# Fitting a nanobody to an Imm63 family immunity protein

Target, an Imm63 family immunity protein from Mycobacteriaceae: MAVDLLTNDGLNIYVSDDGWYHFTFYERGKVGFDRVGSLNDVLYWFCQGEVSNLAHKYVGDRAQAFQFEYDVLRRFNPEWAKRNVRETAAMFRRNHPNEPQPEGISLLPDIGEAL

Starting nanobody: EVQLVESGGGLVQPGGSLRLSCAASGFTFNAFIPIHWVRRAPGKGEELVARYDLRYYDTYYADSVKGRFTISADISKNTAYLQMNSLRVEDTAVYYCARSLLYGPDGSDIGGLDHWGQGTLVTVSS

Computed backbone of the complex, before any changes:
């Protein structure tokens, strides 16, 4: 393993000697974030982020953006599409702890389970 | 070179409004990097005023500004905004646009902010 793998600007995926995958952001020699997971996790994180970037670029309505993300992710992996909805709902609840039903949860795609 | 340039500050009376802008260059606002507005009042430390988590289309506001301030972004212009309404004397501060490279569960840790603009002064005075 070489330090050089950690100096590429932007998003990086690498596997460490212990077999875990790292999803990292680097800029000018500084580590921005470093998330550790399985191969499926890092592929999901990267793909979800890029799909969200496309939604921001081409879709102006929040509810339509959530549906766009779901539809695209589903084509790669249906479980990723559901995961994105679950994680988004969880983030709304964490960010709005004083609201019994945070704004935005009702705008998420129906994945066949309570959010 | 990563740069964040704030503008729109000035002198305003209590009850007034200002809209701050933050133009980014050297990177594009995106789903991996939350956007923050932070302020420093005279003799006080840093306060996280607002956060926009593009990844989740979700916003956070300090209790002191909820209902009065609104964070937004125009990705096509690579610019973030802070609309400040019903301004109070205690809102007087230098306002900074900042980005976080920390990708935590809620993105709330101000200590992860790595790039800051030069700041724009907002003075609320009679």
């Amino acid at each position: 393993m070489a330090v050089d793998l950690l100096t590429n600007d932007g998003l990086n995926i690498y596997v460490s000697d212990d077999g875990w995958y790292h999803f990292t952001f680097y800029e000018r020699g500084k580590v921005g974030f470093d998330r550790v997971g399985s191969l499926n996790d890092v592929l999901y994180w990267f793909c979800q982020g890029e799909v969200s970037n496309l939604a921001h670029k081409y879709v102006g309505d929040r509810a339509q953006a959530f549906q766009f993300e779901y539809d695209v992710l589903r084509r790669f992996n249906p479980e990723w599409a559901k995961r994105n909805v679950r994680e988004t709902a969880a983030m709304f609840r964490r960010n709005h702890p004083n609201e019994p039903q945070p704004e935005g949860i009702s705008l998420l795609p129906d994945i066949g389970e309570a959010l | 070179e990563v740069q964040l340039v704030e503008s729109g500050g000035g002198l305003v009376q209590p009850g007034g409004s200002l809209r701050l802008s933050c133009a980014a260059s050297g990177f594009t606002f995106n789903a991996f990097i939350p956007i923050h507005w932070v302020r420093r009042a005279p003799g006080k430390g840093e306060e996280l005023v607002a956060r926009y988590d593009l990844r989740y289309y979700d916003t956070y506001y300090a209790d002191s500004v909820k209902g009065r301030f609104t964070i937004s972004a125009d990705i096509s212009k690579n610019t973030a905004y802070l609309q400040m309404n019903s301004l109070r004397v205690e809102d007087t501060a230098v306002y900074y646009c900042a980005r976080s490279l920390l990708y935590g569960p809620d993105g709330s840790d101000i200590g992860g902010l790595d790039h800051w603009g030069q700041g724009t002064l907002v003075t609320v005075s009679s």

The site spanned strands and helices of the target. The strands presented a hydrophobic patch of Leu11, Phe23, Phe25 and Phe33, bordered by Glu27 and Arg35, to the binder's CDR1 and CDR3 loops. The helical region, including Gln48, His56, Glu87 and Met91, received CDR2. Numbering is sequential along each chain and follows no antibody scheme.

All structures and outcomes here reflect a computer model's view of the interface, not laboratory measurements. Each trial modified the template, meaning the best design up to that point.

## Contacts on the strands and helices

Trial 1 introduced R99S+L101I in CDR3. Binder Arg99 formed a salt bridge with target Glu27, while Leu101 lay against target Phe25 and Gly32 and shared a backbone hydrogen bond with Phe33. The variant was predicted to bind on par with the template, which was retained. Ser99 made no lasting contact, and Ile101 kept only Phe25. Binder Asp114 also no longer sat close to Glu27, so relief of that repulsion may have offset the lost salt bridge.

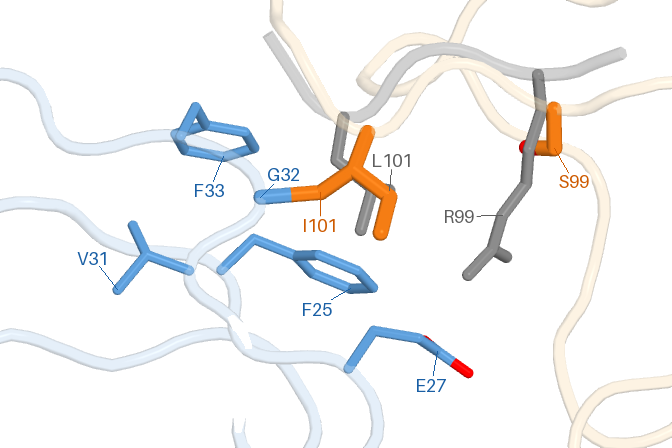
R99S+L101I near target Phe25, Glu27, Gly32 and Phe33, with old side chains in gray, new ones in orange and target residues in blue. Only one of the repeated predictions is pictured each time, with dashes for its possible hydrogen bonds; the description keeps to bonds found in a majority of the models.

Trial 2 made Y56F in CDR2, where the tyrosine rested on target Thr88 and Met91. The variant was modelled to be as good a binder as the template and was not adopted. Phenylalanine touched the same residues, suggesting that the hydroxyl contributed little in this setting.

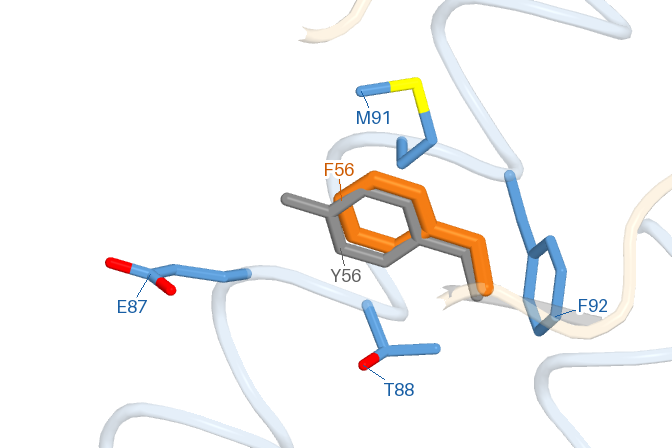
Y56F beside target Glu87, Thr88, Met91 and Phe92.

Trial 3 combined F32K+D58R. Phe32 of CDR1 nestled among target Leu11, Phe23, Phe33 and Gly49. Asp58 of CDR2 touched target Phe92 and hydrogen-bonded to Asn95 and His96. Predicted affinity was greatly reduced, and the pair was discarded. The binder could not be placed reliably, so its new contacts were unknown. A lysine charge in a hydrophobic patch was a plausible cause, although the charge reversal at position 58 could also have contributed.

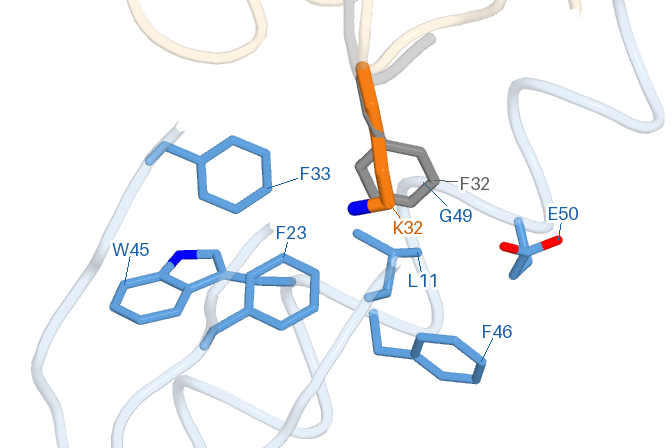
F32K, with the variant laid onto the template's pose, among target Leu11, Phe23, Phe33 and Gly49.

Trial 4 changed the same phenylalanine alone, with F32S. This variant was a weaker binder in the prediction and was set aside. Ser32 found no steady partner, and neighboring binder Ile33 lost its contact with target Phe25. A small polar side chain probably could not cover the surface that the ring had buried.

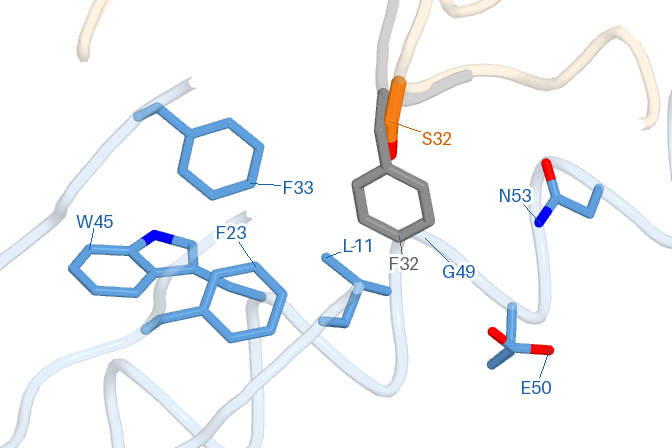
F32S with target Leu11, Phe23, Phe33 and Gly49.

Trial 5 introduced R55Q+S108D. Arg55 of CDR2 hydrogen-bonded to target Gln48 and Asn84 and formed a salt bridge with Glu87, whereas Ser108 of CDR3 had no regular contact. The variant was expected to show stronger binding and became the template. Gln55 kept the bond to Gln48, and its backbone bonded to target Ser52, while Asp108 remained unengaged. Binder Asp53 gained a hydrogen bond to target Asn95, and binder Tyr57 exchanged its bond to Glu69 for one to the His56 backbone. CDR2 may have settled more comfortably, but neither change could be credited alone.

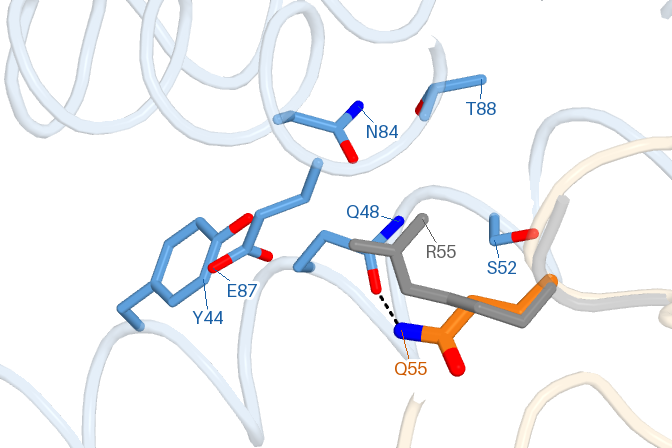
R55Q near target Gln48, Ser52, Asn84 and Glu87.

## The strand patch and its charged edge

Trial 6 tested F32L+L101P. Binder Phe32 now touched target Leu11, Phe23, Gly49 and Glu50, and Leu101 still met target Phe25, Gly32 and the Phe33 backbone. The variant was computed to be a far worse binder than the template and was dropped. No trustworthy arrangement of the complex emerged. Proline lacks an amide hydrogen and may have disrupted the backbone pairing, while leucine may have filled the patch less well than a ring. The effects could not be separated.

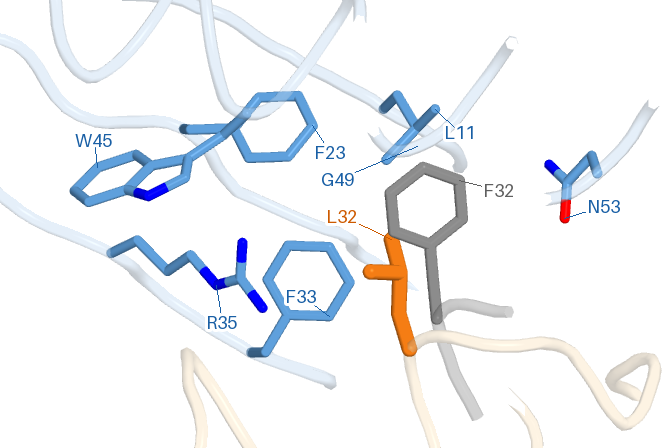
F32L amid target Leu11, Phe23, Phe33 and Gly49.

Trial 7 made R99V, replacing the binder arginine paired with target Glu27. Predicted affinity fell sharply, so Arg99 stayed. Val99 made no sustained contact. Binder Leu102 and Pro105 picked up target Phe33, but in CDR2, Arg51 and Asp53 lost their bonds to target Asn95, and Gln55 its bond to Ser52. The missing salt bridge was an incomplete explanation, since trial 1 had tolerated its loss. Unrelieved repulsion between binder Asp114 and Glu27, or a loop shift caused by branched valine, may have made the difference.

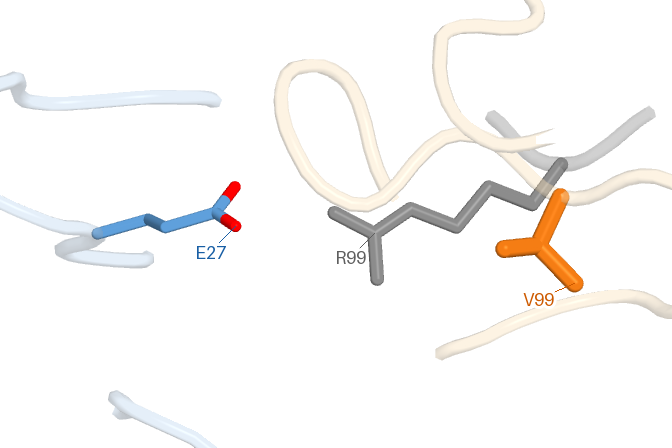
R99V opposite target Glu27.

## CDR2 against the helices

Trial 8 combined L54I+Q55R. Binder Leu54 leaned on target His56 and bonded to it through the backbone, while Gln55 engaged target Gln48 and Ser52. The variant was an equally effective binder in the model, and the template stood. Ile54 preserved the His56 contacts. Arg55 bonded to target Tyr44, Gln48 and Asn84 and restored the Glu87 salt bridge. These polar contacts brought no evident gain, perhaps because they merely replaced bonds to water. The result also cautioned against attributing trial 5 simply to the removal of arginine.

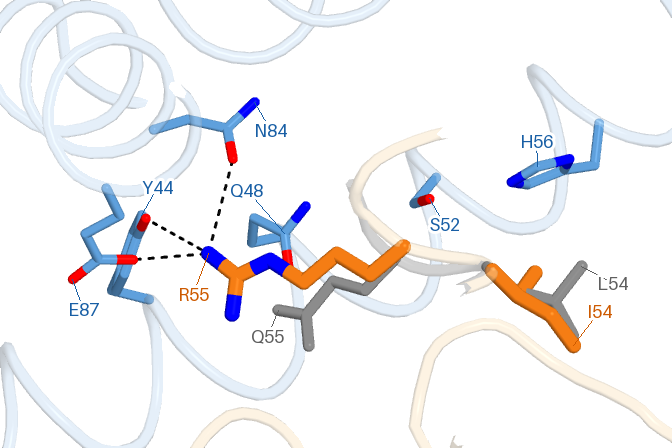
L54I+Q55R with target Tyr44, Gln48, His56, Asn84 and Glu87.

Trial 9 made Q55M, replacing the glutamine that hydrogen-bonded to target Gln48 and Ser52. The variant was predicted to bind more strongly and became the template. Met55 gave up those bonds and lay along target Gln48 and Gly49, while binder Leu101 lost its backbone bond to target Phe33. Glycine leaves room on a helix surface, and a flexible nonpolar side chain probably fitted there at a lower cost in shed water than an amide.

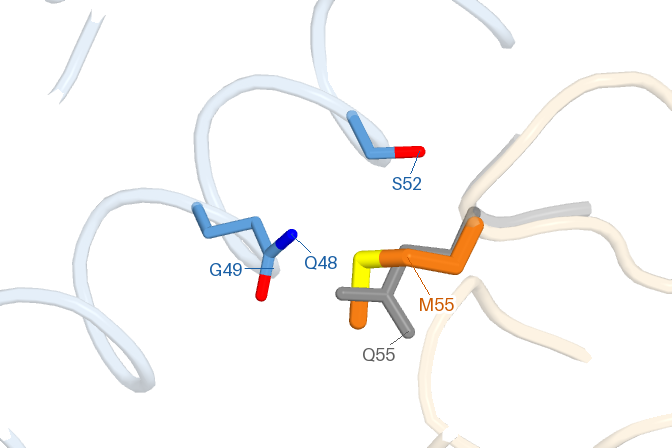
Q55M beside target Gln48, Gly49 and Ser52.

Trial 10 tested Y56E. In this template, binder Tyr56 covered target Glu87, Thr88 and Met91 and hydrogen-bonded to Gln48 and Glu87. The variant was modelled as a much worse binder and was rejected. Glu56 retained only Thr88 and Met91, and binder Met55 slipped off target Gly49. The likely costs were the loss of a broad ring and the placement of a negative charge near Glu87.

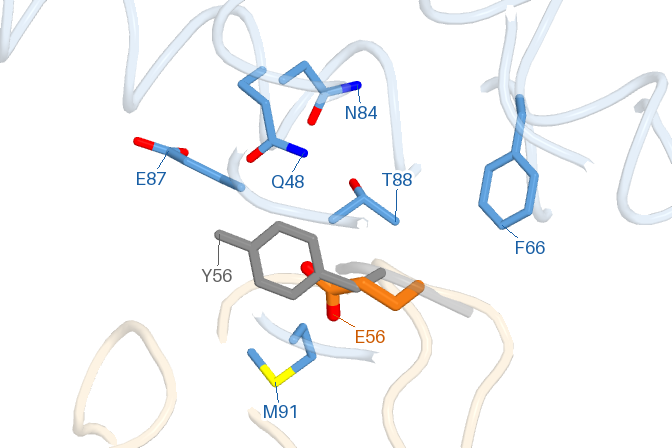
Y56E near target Gln48, Glu87, Thr88 and Met91.

## CDR3 between strand and helix

Trial 11 introduced Y103F+D108G. Binder Tyr103 rested on target Phe33, Arg35 and Trp45 and bonded to Gln48, while Asp108 had by now formed a salt bridge with target Arg94. Computed affinity was essentially unchanged, and neither change was kept. Phe103 lay against target Phe23, Phe33 and Arg35. Gly108 only grazed Arg94, but the backbone of binder Gly107 bonded to it. The retained ring and this new bond may have compensated for the lost polar contacts.

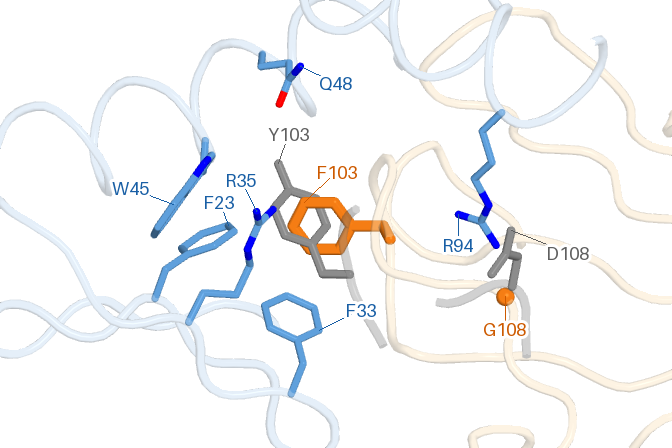
Y103F+D108G with target Phe23, Phe33, Arg35, Trp45 and Arg94.

Trial 12 combined L101F+G107Y. Binder Leu101 touched target Phe25 and Gly32, and Gly107 had no consistent partner. The variant was a stronger binder in the prediction and became the template. Phe101 reached target Phe33 as well as Phe25 and Gly32, Tyr107 brushed target Met91 and Arg94, and binder Tyr57 gained contact with target Ala55. Fuller aromatic packing on the strands seemed a reasonable explanation, although neither change was tested alone.

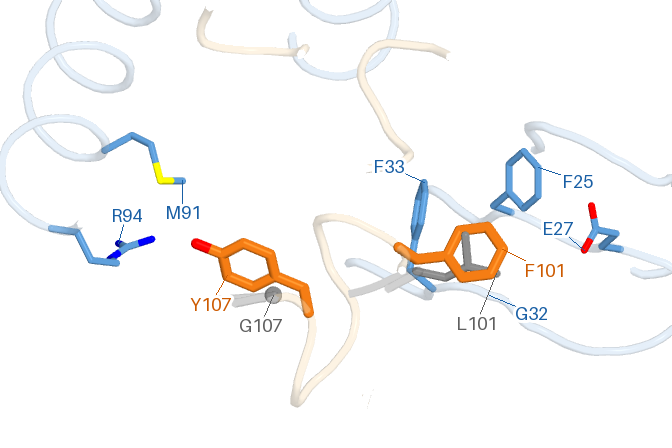
L101F+G107Y with target Phe25, Gly32, Phe33, Met91 and Arg94.

Trial 13 made L102V+G104N. Binder Leu102 had no stable contact, and Gly104 only skimmed target Phe33. The variant was expected to show far weaker binding and was discarded. Val102 formed a backbone bond with target Gly32, while Asn104 engaged nothing steadily. Binder Met55 lost target Gly49, Tyr57 lost Ala55, and Tyr103 lost a hydrogen bond to Arg35. Because the replaced residues had hardly touched the target, an altered loop shape was the likelier cause. Glycine permits unusual backbone angles, whereas valine restricts them.

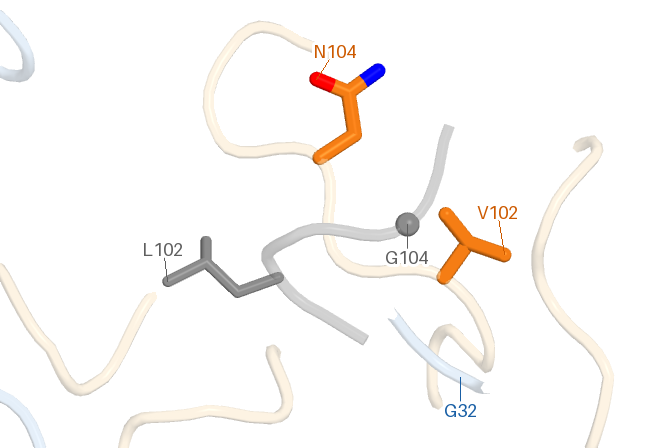
L102V+G104N near target Gly32, with the old binder laid onto the new pose.

## Around the helical face

Trial 14 tested L54I+P105E. Binder Leu54 lay on target His56, with its backbone bonded to Ser52 and His56, while Pro105 of CDR3 had no steady partner. The variant was predicted to be as good a binder as the template, which remained in place. Ile54 kept His56 but lost the Ser52 bond, Glu105 stayed unengaged, and binder Tyr107 settled against target Arg94. As in trial 8, either aliphatic isomer appeared adequate at position 54.

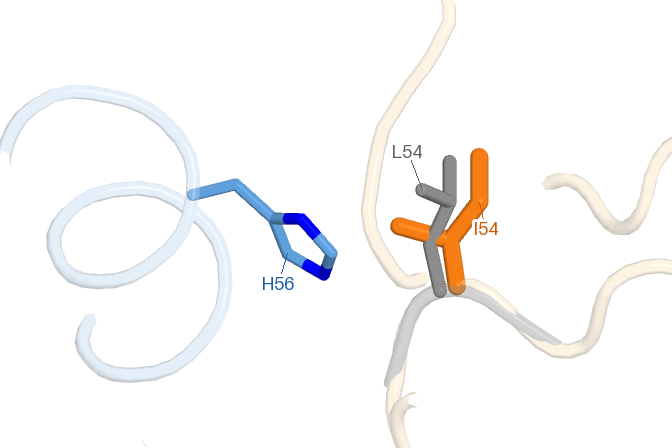
L54I against target His56.

Trial 15 introduced F27M+N30H in CDR1, where Phe27 lightly touched target Glu27 and Asn30 just reached target Asn53. Modelled affinity was reduced, and the pair was dropped. Met27 made no persistent contact, whereas His30 pressed against Asn53 and hydrogen-bonded to it. Binder Ile33 gained target Phe25 and Tyr107 gained Arg94, but Tyr103 lost Phe23. These contacts did not readily explain the decline; Phe27 may have supported CDR1 from within.

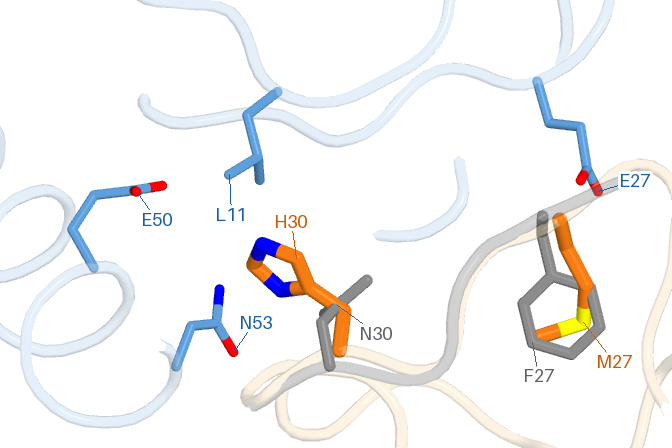
F27M+N30H near target Leu11, Glu27, Glu50 and Asn53.

Trial 16 made Y56K, replacing the CDR2 ring that lay across target Glu87, Thr88 and Met91. The variant was computed to be a weaker binder and was not kept. Lys56 still touched Thr88 and Met91 and hydrogen-bonded to target Asn84 and Thr88, but formed no salt bridge with Glu87. Binder Asp58 gained contact with target His96, while Tyr103 lost Phe23. Taken with Y56F and Y56E, this suggested that the position preferred an aromatic ring to either charge.

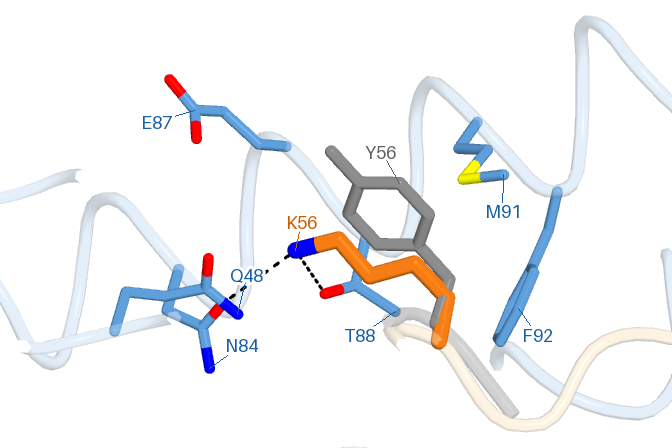
Y56K beside target Asn84, Glu87, Thr88 and Met91.

## The interface as a whole

The best design was the template from trial 12. It differed from the start by R55M+L101F+G107Y+S108D and was predicted to bind far better, with a confidently modelled interface.

Final nanobody: EVQLVESGGGLVQPGGSLRLSCAASGFTFNAFIPIHWVRRAPGKGEELVARYDLMYYDTYYADSVKGRFTISADISKNTAYLQMNSLRVEDTAVYYCARSFLYGPDYDDIGGLDHWGQGTLVTVSS

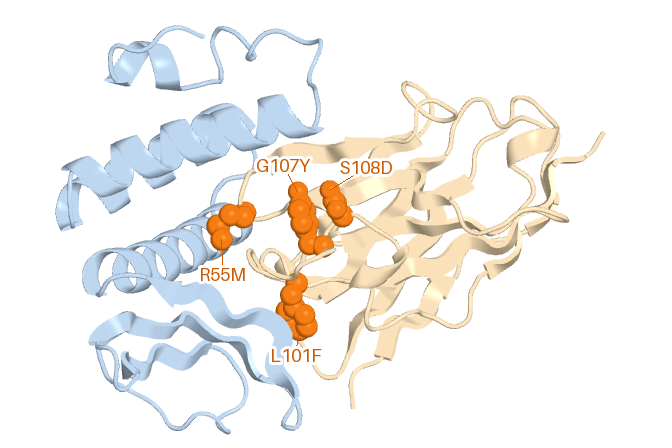
The final complex, with the target in pale blue, the binder in pale orange and side chains that differ from the start as orange spheres.

The predictions favored a binder that covered the target's hydrophobic strands with aromatic rings. Binder Phe32 had the clearest support, joined by Phe101, which arrived together with Tyr107, and by tyrosine or phenylalanine at 103. Arg99 suited the edge beside target Glu27. Against the helices, the predictions favored leucine or isoleucine at binder position 54, methionine at 55 and an aromatic ring at 56. Binder Tyr57 and the polar Arg51, Asp53 and Asp58 completed this face, although none was tested alone.

The changes to avoid, on the same computed evidence, were serine at binder position 32, either charge at 56 and valine at 99. Pairs that replaced Phe32 while putting arginine at 58 or proline at 101 were also disfavored, as were F27M+N30H and L102V+G104N, where the original residues made little contact but may have held the loops in shape.